Swapping side chains on a nanobody against a clostridial Fur family protein

The nanobody covered a mostly helical surface of a ferric uptake regulator (Fur) family protein from Clostridium, where acidic and basic side chains surround a few hydrophobic ones. All the structures and binding outcomes described here came from computation, not from measurement.

Target sequence: MNWENLLKDKKIKVTRARIDILKILQECQKSMTAEHIYSIFCEHNKDVNISTIYRSLELFEEKNIVDKVFLPEGVNGFSLKKDDHKHRLKCEVCNKEILVHCPFKQIEELINSEANFKITDHSITLKGICEDCNDKNNKEKHN

Starting nanobody: QVQLQESGGGLVQPGGSLRLSCAASGTISRLFSMGWYRQAPGKERELVASISFDDDTKYAESVEGRFTISRDNVKNTLYLQMNSLKPEDTAMYYCRDLLYDSWGQGTQVTVSS

Structure prediction before any mutation:
Amino acid sequence: MNWENLLKDKKIKVTRARIDILKILQECQKSMTAEHIYSIFCEHNKDVNISTIYRSLELFEEKNIVDKVFLPEGVNGFSLKKDDHKHRLKCEVCNKEILVHCPFKQIEELINSEANFKITDHSITLKGICEDCNDKNNKEKHN
Amino acid sequence: QVQLQESGGGLVQPGGSLRLSCAASGTISRLFSMGWYRQAPGKERELVASISFDDDTKYAESVEGRFTISRDNVKNTLYLQMNSLKPEDTAMYYCRDLLYDSWGQGTQVTVSS
């Protein structure tokens, strides 16, 4: 992910601290508190105020880059918004292509729960008939 | 869940060397942000060395120039090379994954004549 371009597209001033916050959130598979992010900066001698981290996370939430969740510990956690995972669907008749949201998500959740297994990747091929081609096919059948 | 296991501790004479290893396993794709800490009897746990996600390193003043932190993301193993060991380096040494806030169980280093 190119975080610099994302911040520019969202009209957010690009700073090293903001890029680093996004890298940390990208790497972690769970929601993180501002305090946890701050502690990582401190342990590496990165000169960042905790207020800067809070302001950055608040801005990221306002710009729909992160989600804010209430954690059991009674504090807010932050995680990157889920990527729009999309696949190509190709019309078998006219070769028109569209992007659709991933249909595999519910199946992944089922498999993960039943198999105690974490699916890390998948690949699917989608083919179909676009509405225009389907309408022509239906008209032929109705006579 | 990240699991960390330290090894390489032992008894060594002053001036000697040891290399500590910390093997990471579980739900981890790479070592992102890691540190070595130590705790001597009756003292608080202290940072010895850390390595950041952009490969910057930090050392406690007492070990600078003598210790070297490194990582191998092919083996998911963190290292601490300890040279010119002194009796005051005697402690239980712990590996920590800063991203998941996970600790190993520790490995004892004892420096005595």
């Amino acid at each position: 992910m190119n975080w610099e371009n994302l911040l520019k597209d969202k009209k957010i001033k690009v700073t090293r601290a903001r890029i680093d916050i996004l890298k940390i959130l990208q790497e972690c598979q769970k929601s993180m508190t501002a305090e946890h992010i701050y502690s990582i900066f401190c342990e590496h001698n990165k000169d960042v105020n905790i207020s800067t981290i809070y302001r950055s996370l608040e801005l990221f939430e306002e710009k729909n880059i992160v989600d804010k969740v209430f954690l059991p510990e009674g504090v807010n956690g932050f995680s990157l918004k889920k990527d729009d995972h999309k696949h190509r669907l190709k019309c078998e008749v006219c070769n028109k292509e569209i992007l659709v949201h991933c249909p595999f998500k519910q199946i992944e959740e089922l498999i993960n729960s039943e198999a105690n297994f974490k699916i890390t990747d998948h690949s699917i091929t989608l083919k179909g008939i676009c509405e225009d081609c389907n309408d022509k096919n239906n008209k032929e059948k109705h006579n | 869940q990240v699991q960390l296991q330290e090894s390489g501790g032992g008894l060594v004479q002053p001036g000697g060397s040891l290399r500590l290893s910390c093997a990471a396993s579980g739900t981890i794709s790479r070592l992102f942000s890691m540190g070595w800490y130590r705790q001597a009897p009756g003292k608080e746990r202290e940072l010895v060395a850390s390595i950041s996600f952009d490969d910057d390193t930090k050392y406690a003043e007492s070990v600078e120039g003598r210790f070297t932190i490194s990582r191998d993301n092919v083996k998911n193993t963190l290292y601490l090379q300890m040279n010119s060991l002194k009796p005051e380096d005697t402690a239980m040494y712990y590996c920590r994954d800063l991203l998941y806030d996970s600790w190993g169980q520790g490995t004892q280093v004892t420096v005595s004549s």

Residues are numbered sequentially along each chain, without an antibody numbering scheme. The nanobody met the target through its three binding loops, CDR1, CDR2 and CDR3, and through framework residue Tyr37. Every swap was made in the nanobody, and each mutant was compared with its parent, the best design up to that point.

The first mutant carried S29D in CDR1, where the serine only grazed the target's Glu27. Predicted binding was essentially unchanged. Asp29 made no lasting contact, suggesting that this position lay too far toward the rim for the charge to matter. The starting design remained the parent.

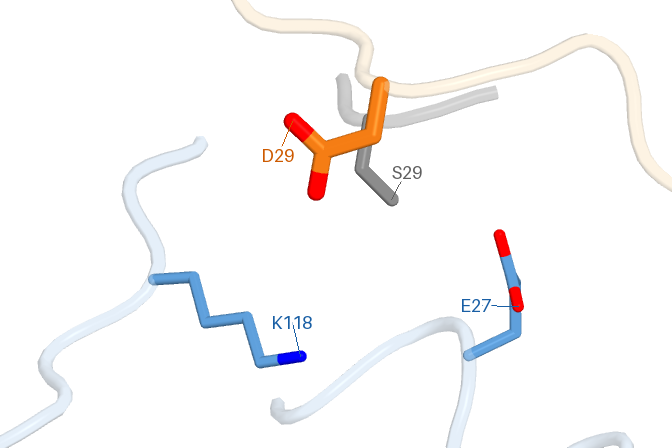
S29D near the target's Glu27 and Lys118, with the old side chain in gray, the new one in orange and target residues in blue. The close-ups each come from a single predicted structure, whose polar contacts are dashed; the text goes by what most predictions agree on, which may be fewer bonds.

F53L replaced a CDR2 phenylalanine that rested against the target's Asp20, Ile24 and Lys46. The mutant was predicted to bind far worse and could not be placed reliably on the target. Leucine is also hydrophobic, but it probably lacked the reach and flat face needed to cover this patch.

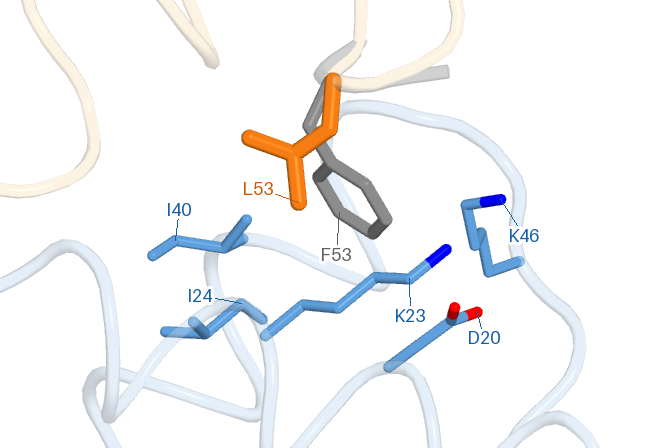
F53L laid onto the parent's pose, with the target's Asp20, Lys23, Ile24, Ile40 and Lys46.

In CDR1, F32Y added a hydroxyl to a ring that lay against the target's Ile24 and Glu27. The modelled interaction got weaker. Tyr32 hydrogen-bonded to the backbone of Lys23 and still touched Glu27, but it left Ile24, and the salt bridge from the nanobody's Arg96 to Glu43 disappeared. The new polar bond apparently did not repay these losses.

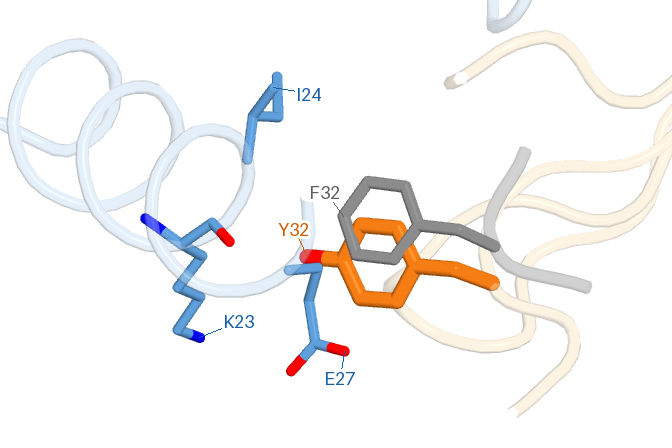
F32Y beside the target's Lys23, Ile24 and Glu27.

Next door, S33G removed a serine side chain at a position that hydrogen-bonded to the target's His44. Predicted binding was sharply reduced, and no dependable pose emerged. Glycine has no hydroxyl to offer and makes a backbone more flexible, and either effect could have been responsible.

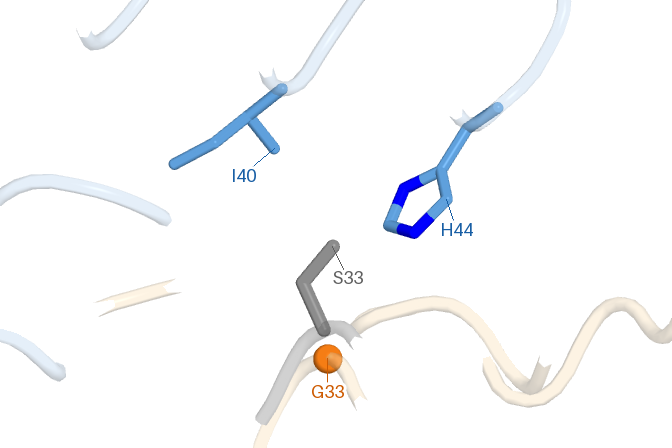
S33G with the target's Ile40 and His44.

K58N exchanged a long, charged CDR2 residue, which leaned on the target's Asn45, for a short, neutral one. This swap was predicted to improve binding. Asn58 hydrogen-bonded to the backbone of Glu43 and lay against both His44 and Asn45. The salt bridges from the nanobody's Asp54 to Lys46 and from its Arg96 to Glu43 were lost, so the close fit of the amide seems to have outweighed them. This mutant became the parent.

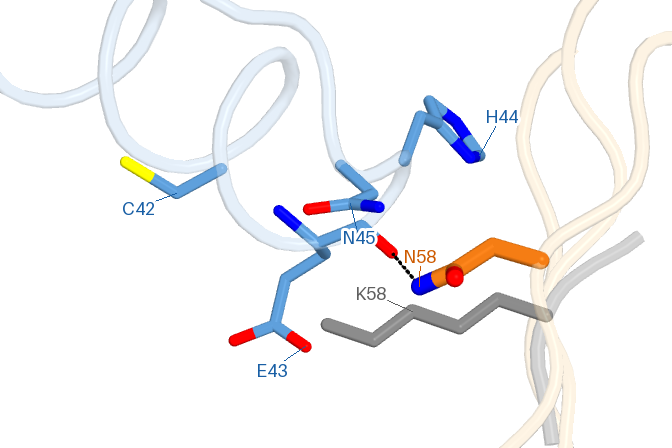
K58N alongside the target's Cys42, Glu43, His44 and Asn45.

S50Q and I51E were then made together in CDR2. Ser50 hydrogen-bonded to the target's His44 and to the backbone of Glu43, while Ile51 just brushed His44. Predicted binding was much weaker. Gln50 kept the backbone bond but merely pressed against His44, and Glu51 stayed marginal. Elsewhere, the nanobody's Asp56 lost its salt bridges to Arg16 and Lys46, although Arg96 regained Glu43 and Phe53 shifted from Lys23 toward Ile40 and His44. The longer glutamine or the added charge may have displaced the loop, but the two effects could not be separated.

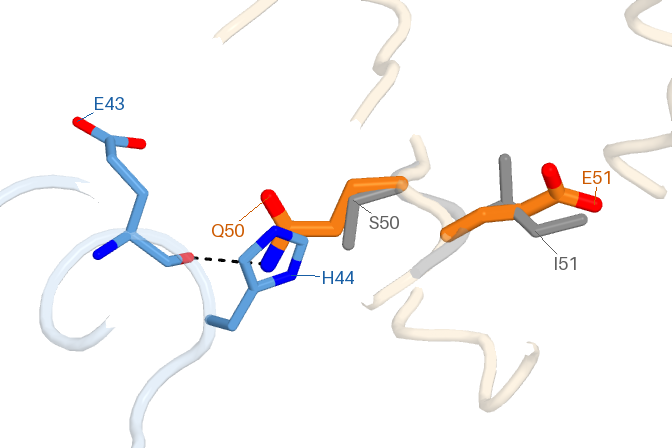
S50Q and I51E near the target's Glu43 and His44, with the parent laid onto the mutant's pose.

Another mutant paired S29D with F53W. In the parent, Ser29 skimmed the target's Glu27, and Phe53 sat on Asp20, Lys23 and Ile24. The modelled interaction got much weaker. Asp29 found no stable partner, and Trp53 held on to Asp20 alone. The nanobody's Arg30 also stopped packing against Glu27, and Leu99 lost its backbone hydrogen bond to His36. In this combination, the larger ring seemed not to settle into the surface.

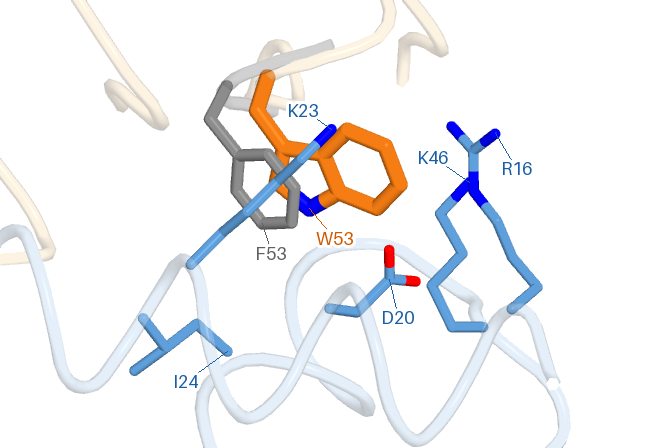
F53W among the target's Arg16, Asp20, Lys23, Ile24 and Lys46.

F32L and S33T altered two CDR1 neighbors, the ring lying across the target's Lys23, Ile24 and Glu27 and the serine bonded to His44. Together they were predicted to impair binding severely, and the model gave no trustworthy arrangement. Losing the ring or crowding His44 with threonine's extra methyl group might each have contributed.

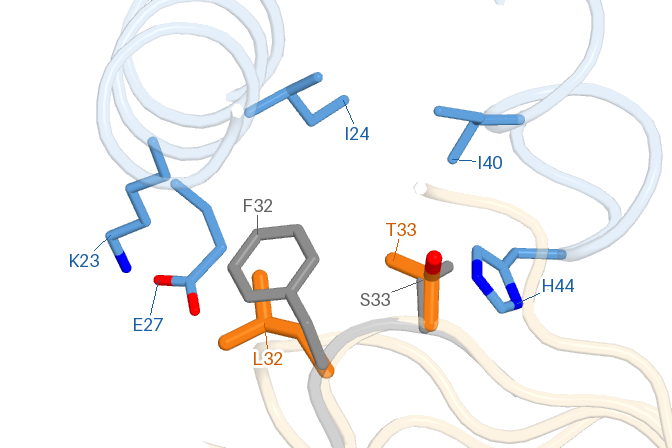
F32L and S33T laid onto the parent's pose, with the target's Lys23, Ile24, Glu27, Ile40 and His44.

F53W was next combined with Y100L in CDR3. Phe53 still rested on the target's Asp20, Lys23 and Ile24, whereas Tyr100 had only glancing contact with Glu27, Cys28 and Gln29. Predicted binding was stronger, and both swaps passed into the new parent. Trp53 hydrogen-bonded to Asp20 and spread over Asp20, Ile24, Ile40, His44 and Lys46, while Leu100 kept no steady contact. An indole, with its broad face and NH donor, plausibly suits a hydrophobic patch edged by an aspartate. Yet the same swap had fared badly alongside S29D, so its value appeared to depend on context, and neither swap here could take sole credit.

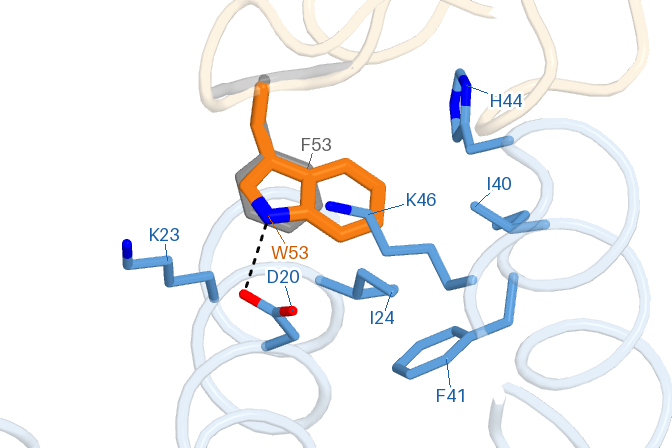
F53W with the target's Asp20, Ile24, Ile40, Phe41, His44 and Lys46, the parent laid onto the mutant's pose.

L98I moved the branch point of a CDR3 side chain. Leu98 lay against the target's Glu43 and His44, and its backbone hydrogen-bonded to His36. The swap made no real difference to predicted binding. Ile98 gave up His36 and His44, kept Glu43 and reached Ile40, in what looked like an even trade. The parent was retained.

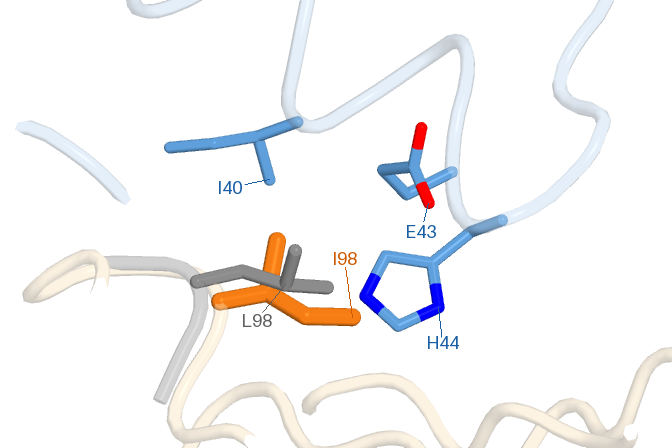
L98I next to the target's Ile40, Glu43 and His44.

One mutant brought together S29D, S50G and L98I. Ser29 was still at the fringe of the target's Glu27, Ser50 bonded to His44 and the Glu43 backbone, and Leu98 contacted His36, Glu43 and His44. The combination was predicted to bind better and became the parent. Asp29 again had no regular partner, Gly50 hardly reached His44, and Ile98 sat against Ile40 and Glu43. The nanobody's Arg96 recovered its salt bridge to Glu43. Because the other two swaps had each been neutral alone, the room freed by glycine may have helped, but S50G was never tested by itself. Serine's hydrogen bonds at this position were evidently dispensable in this setting.

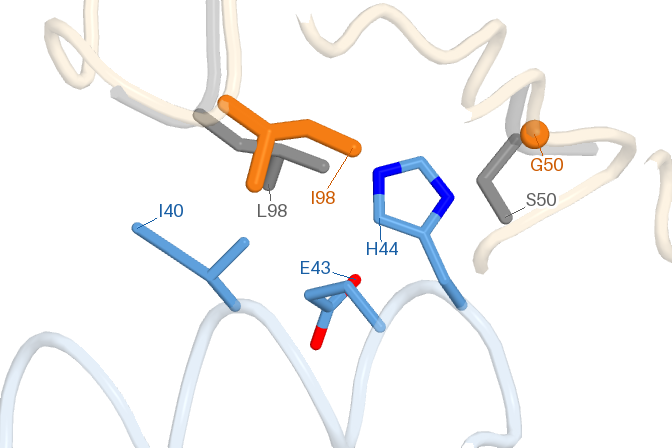
L98I and S50G around the target's Ile40, Glu43 and His44.

W53V and N58T put small, branched side chains at two CDR2 positions. Trp53 bonded to the target's Asp20 and covered Ile24, Ile40, Phe41, His44 and Lys46, while Asn58 bonded to the Glu43 backbone and touched His44 and Asn45. Predicted binding fell steeply, leaving no credible pose. Valine probably left the patch underfilled, as leucine seemed to earlier, although the loss of the asparagine could also have mattered.

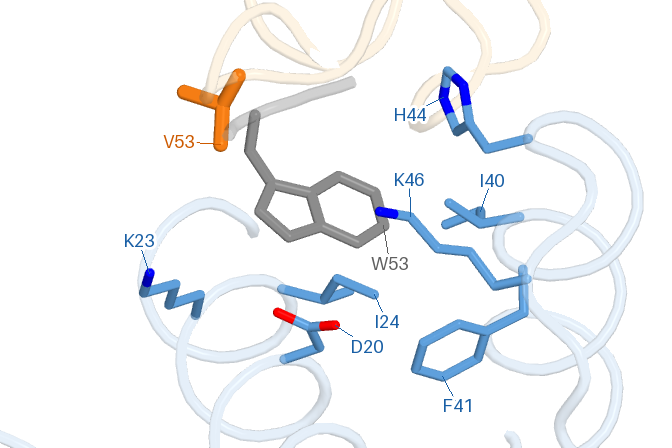
W53V laid onto the parent's pose, with the target's Asp20, Ile24, Ile40, Phe41, His44 and Lys46.

F32T substituted a small polar residue for the CDR1 ring that spanned the target's Lys23, Ile24 and Glu27. This mutant was predicted to bind much worse. Thr32 reached only Glu27. Although the nanobody's Trp53 picked up Lys23, Arg30 lost its packing on Glu27 and Leu99 its backbone bond to His36, suggesting that the ring had also helped to seat other residues.

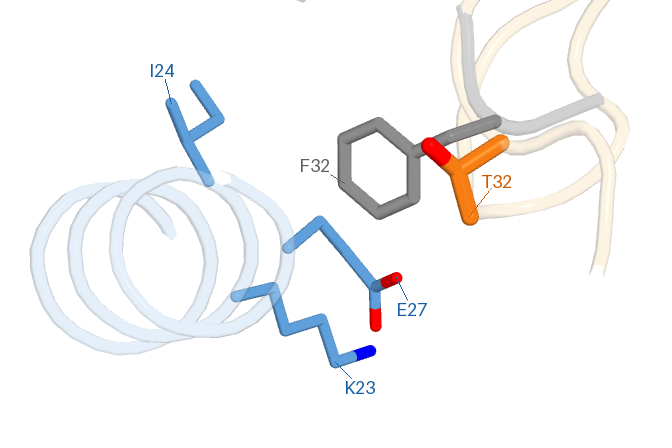
F32T facing the target's Lys23, Ile24 and Glu27.

F32G removed that same side chain from the target's Lys23, Ile24 and Glu27 altogether. The modelled interaction became far weaker. Gly32 scarcely met Glu27, the nanobody's Arg30 no longer packed there, and Ile98 slipped off Ile40. New contacts from Ser33 to His44 and from Trp53 to Lys23 did not compensate. As with tyrosine and threonine, position 32 had lost touch with Ile24, a likely shared cause.

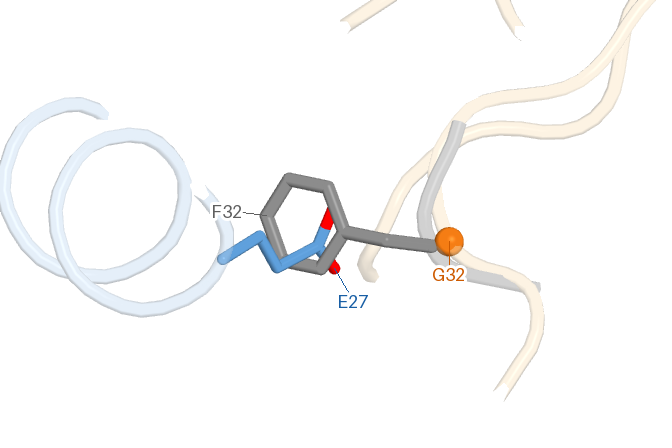
F32G and the target's Glu27, with the parent laid onto the mutant's pose.

D54Y replaced a CDR2 aspartate that formed a salt bridge with the target's Lys46 but also sat near the like-charged Asp20. Predicted binding was greatly reduced, and the mutant's position on the target was uncertain. Any relief from repulsion was presumably outweighed by the lost charge pair or by the bulk of the ring.

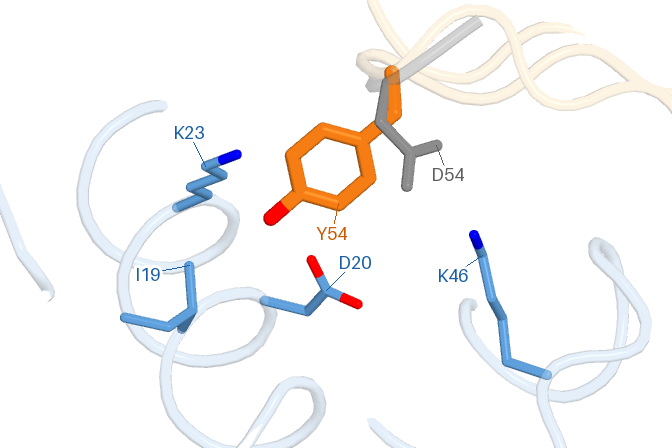
D54Y laid onto the parent's pose, with the target's Ile19, Asp20, Lys23 and Lys46.

S33Y, D54S and N58D changed the serine bonded to the target's His44, the aspartate paired with Lys46, and the asparagine bonded to the Glu43 backbone. The set was predicted to impair binding heavily and yielded no convincing pose. Tyrosine may have been too large, serine could not form a salt bridge, and aspartate lacks an amide's hydrogen-bond donor, but the blame could not be assigned to any one swap.

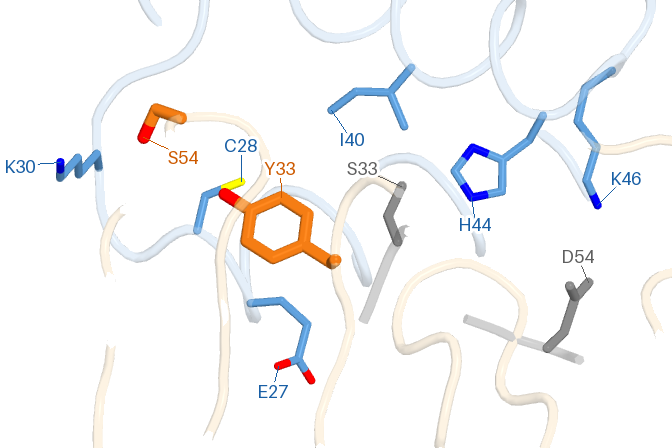
S33Y and D54S with the target's Glu27, Cys28, Lys30, Ile40, His44 and Lys46.

The best design overall carried S29D, S50G, F53W, K58N, L98I and Y100L. It was predicted to bind far better than the starting nanobody, with a confidently modelled interface.

Final nanobody: QVQLQESGGGLVQPGGSLRLSCAASGTIDRLFSMGWYRQAPGKERELVAGISWDDDTNYAESVEGRFTISRDNVKNTLYLQMNSLKPEDTAMYYCRDILLDSWGQGTQVTVSS

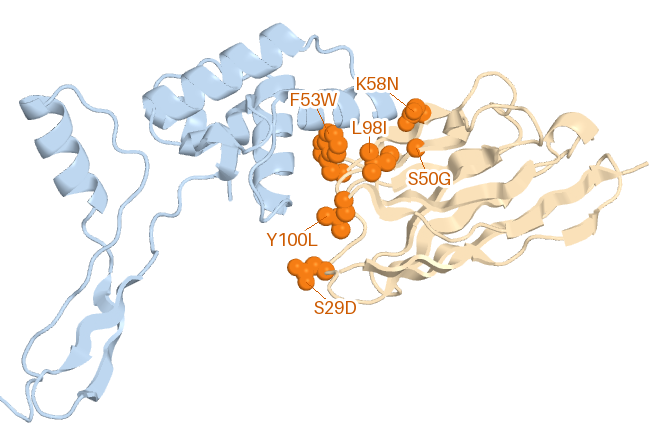
The whole final complex, with the target in pale blue, the nanobody in pale orange and the side chains that differ from the start as orange spheres.

Taken together, the predictions favored two aromatic anchors on the nanobody: phenylalanine at 32, over the target's Lys23, Ile24 and Glu27, and a large ring at 53, over Ile24, Ile40 and Phe41. In the right context that ring was tryptophan, which also bonded to Asp20. Around these, they favored serine at 33 for His44, asparagine at 58 for the Glu43 backbone, and aspartate at 54 for Lys46. The nanobody's Arg30, Tyr37, Asp56, Arg96 and Leu99 supported the interface but were never varied. Position 98 accepted leucine or isoleucine, position 50 accepted serine or glycine, and positions 29 and 100 made little direct contact. The changes to avoid, by these predictions, were shrinking either anchor, adding a hydroxyl at 32, stripping the side chain from 33 and putting a bulky neutral residue at 54.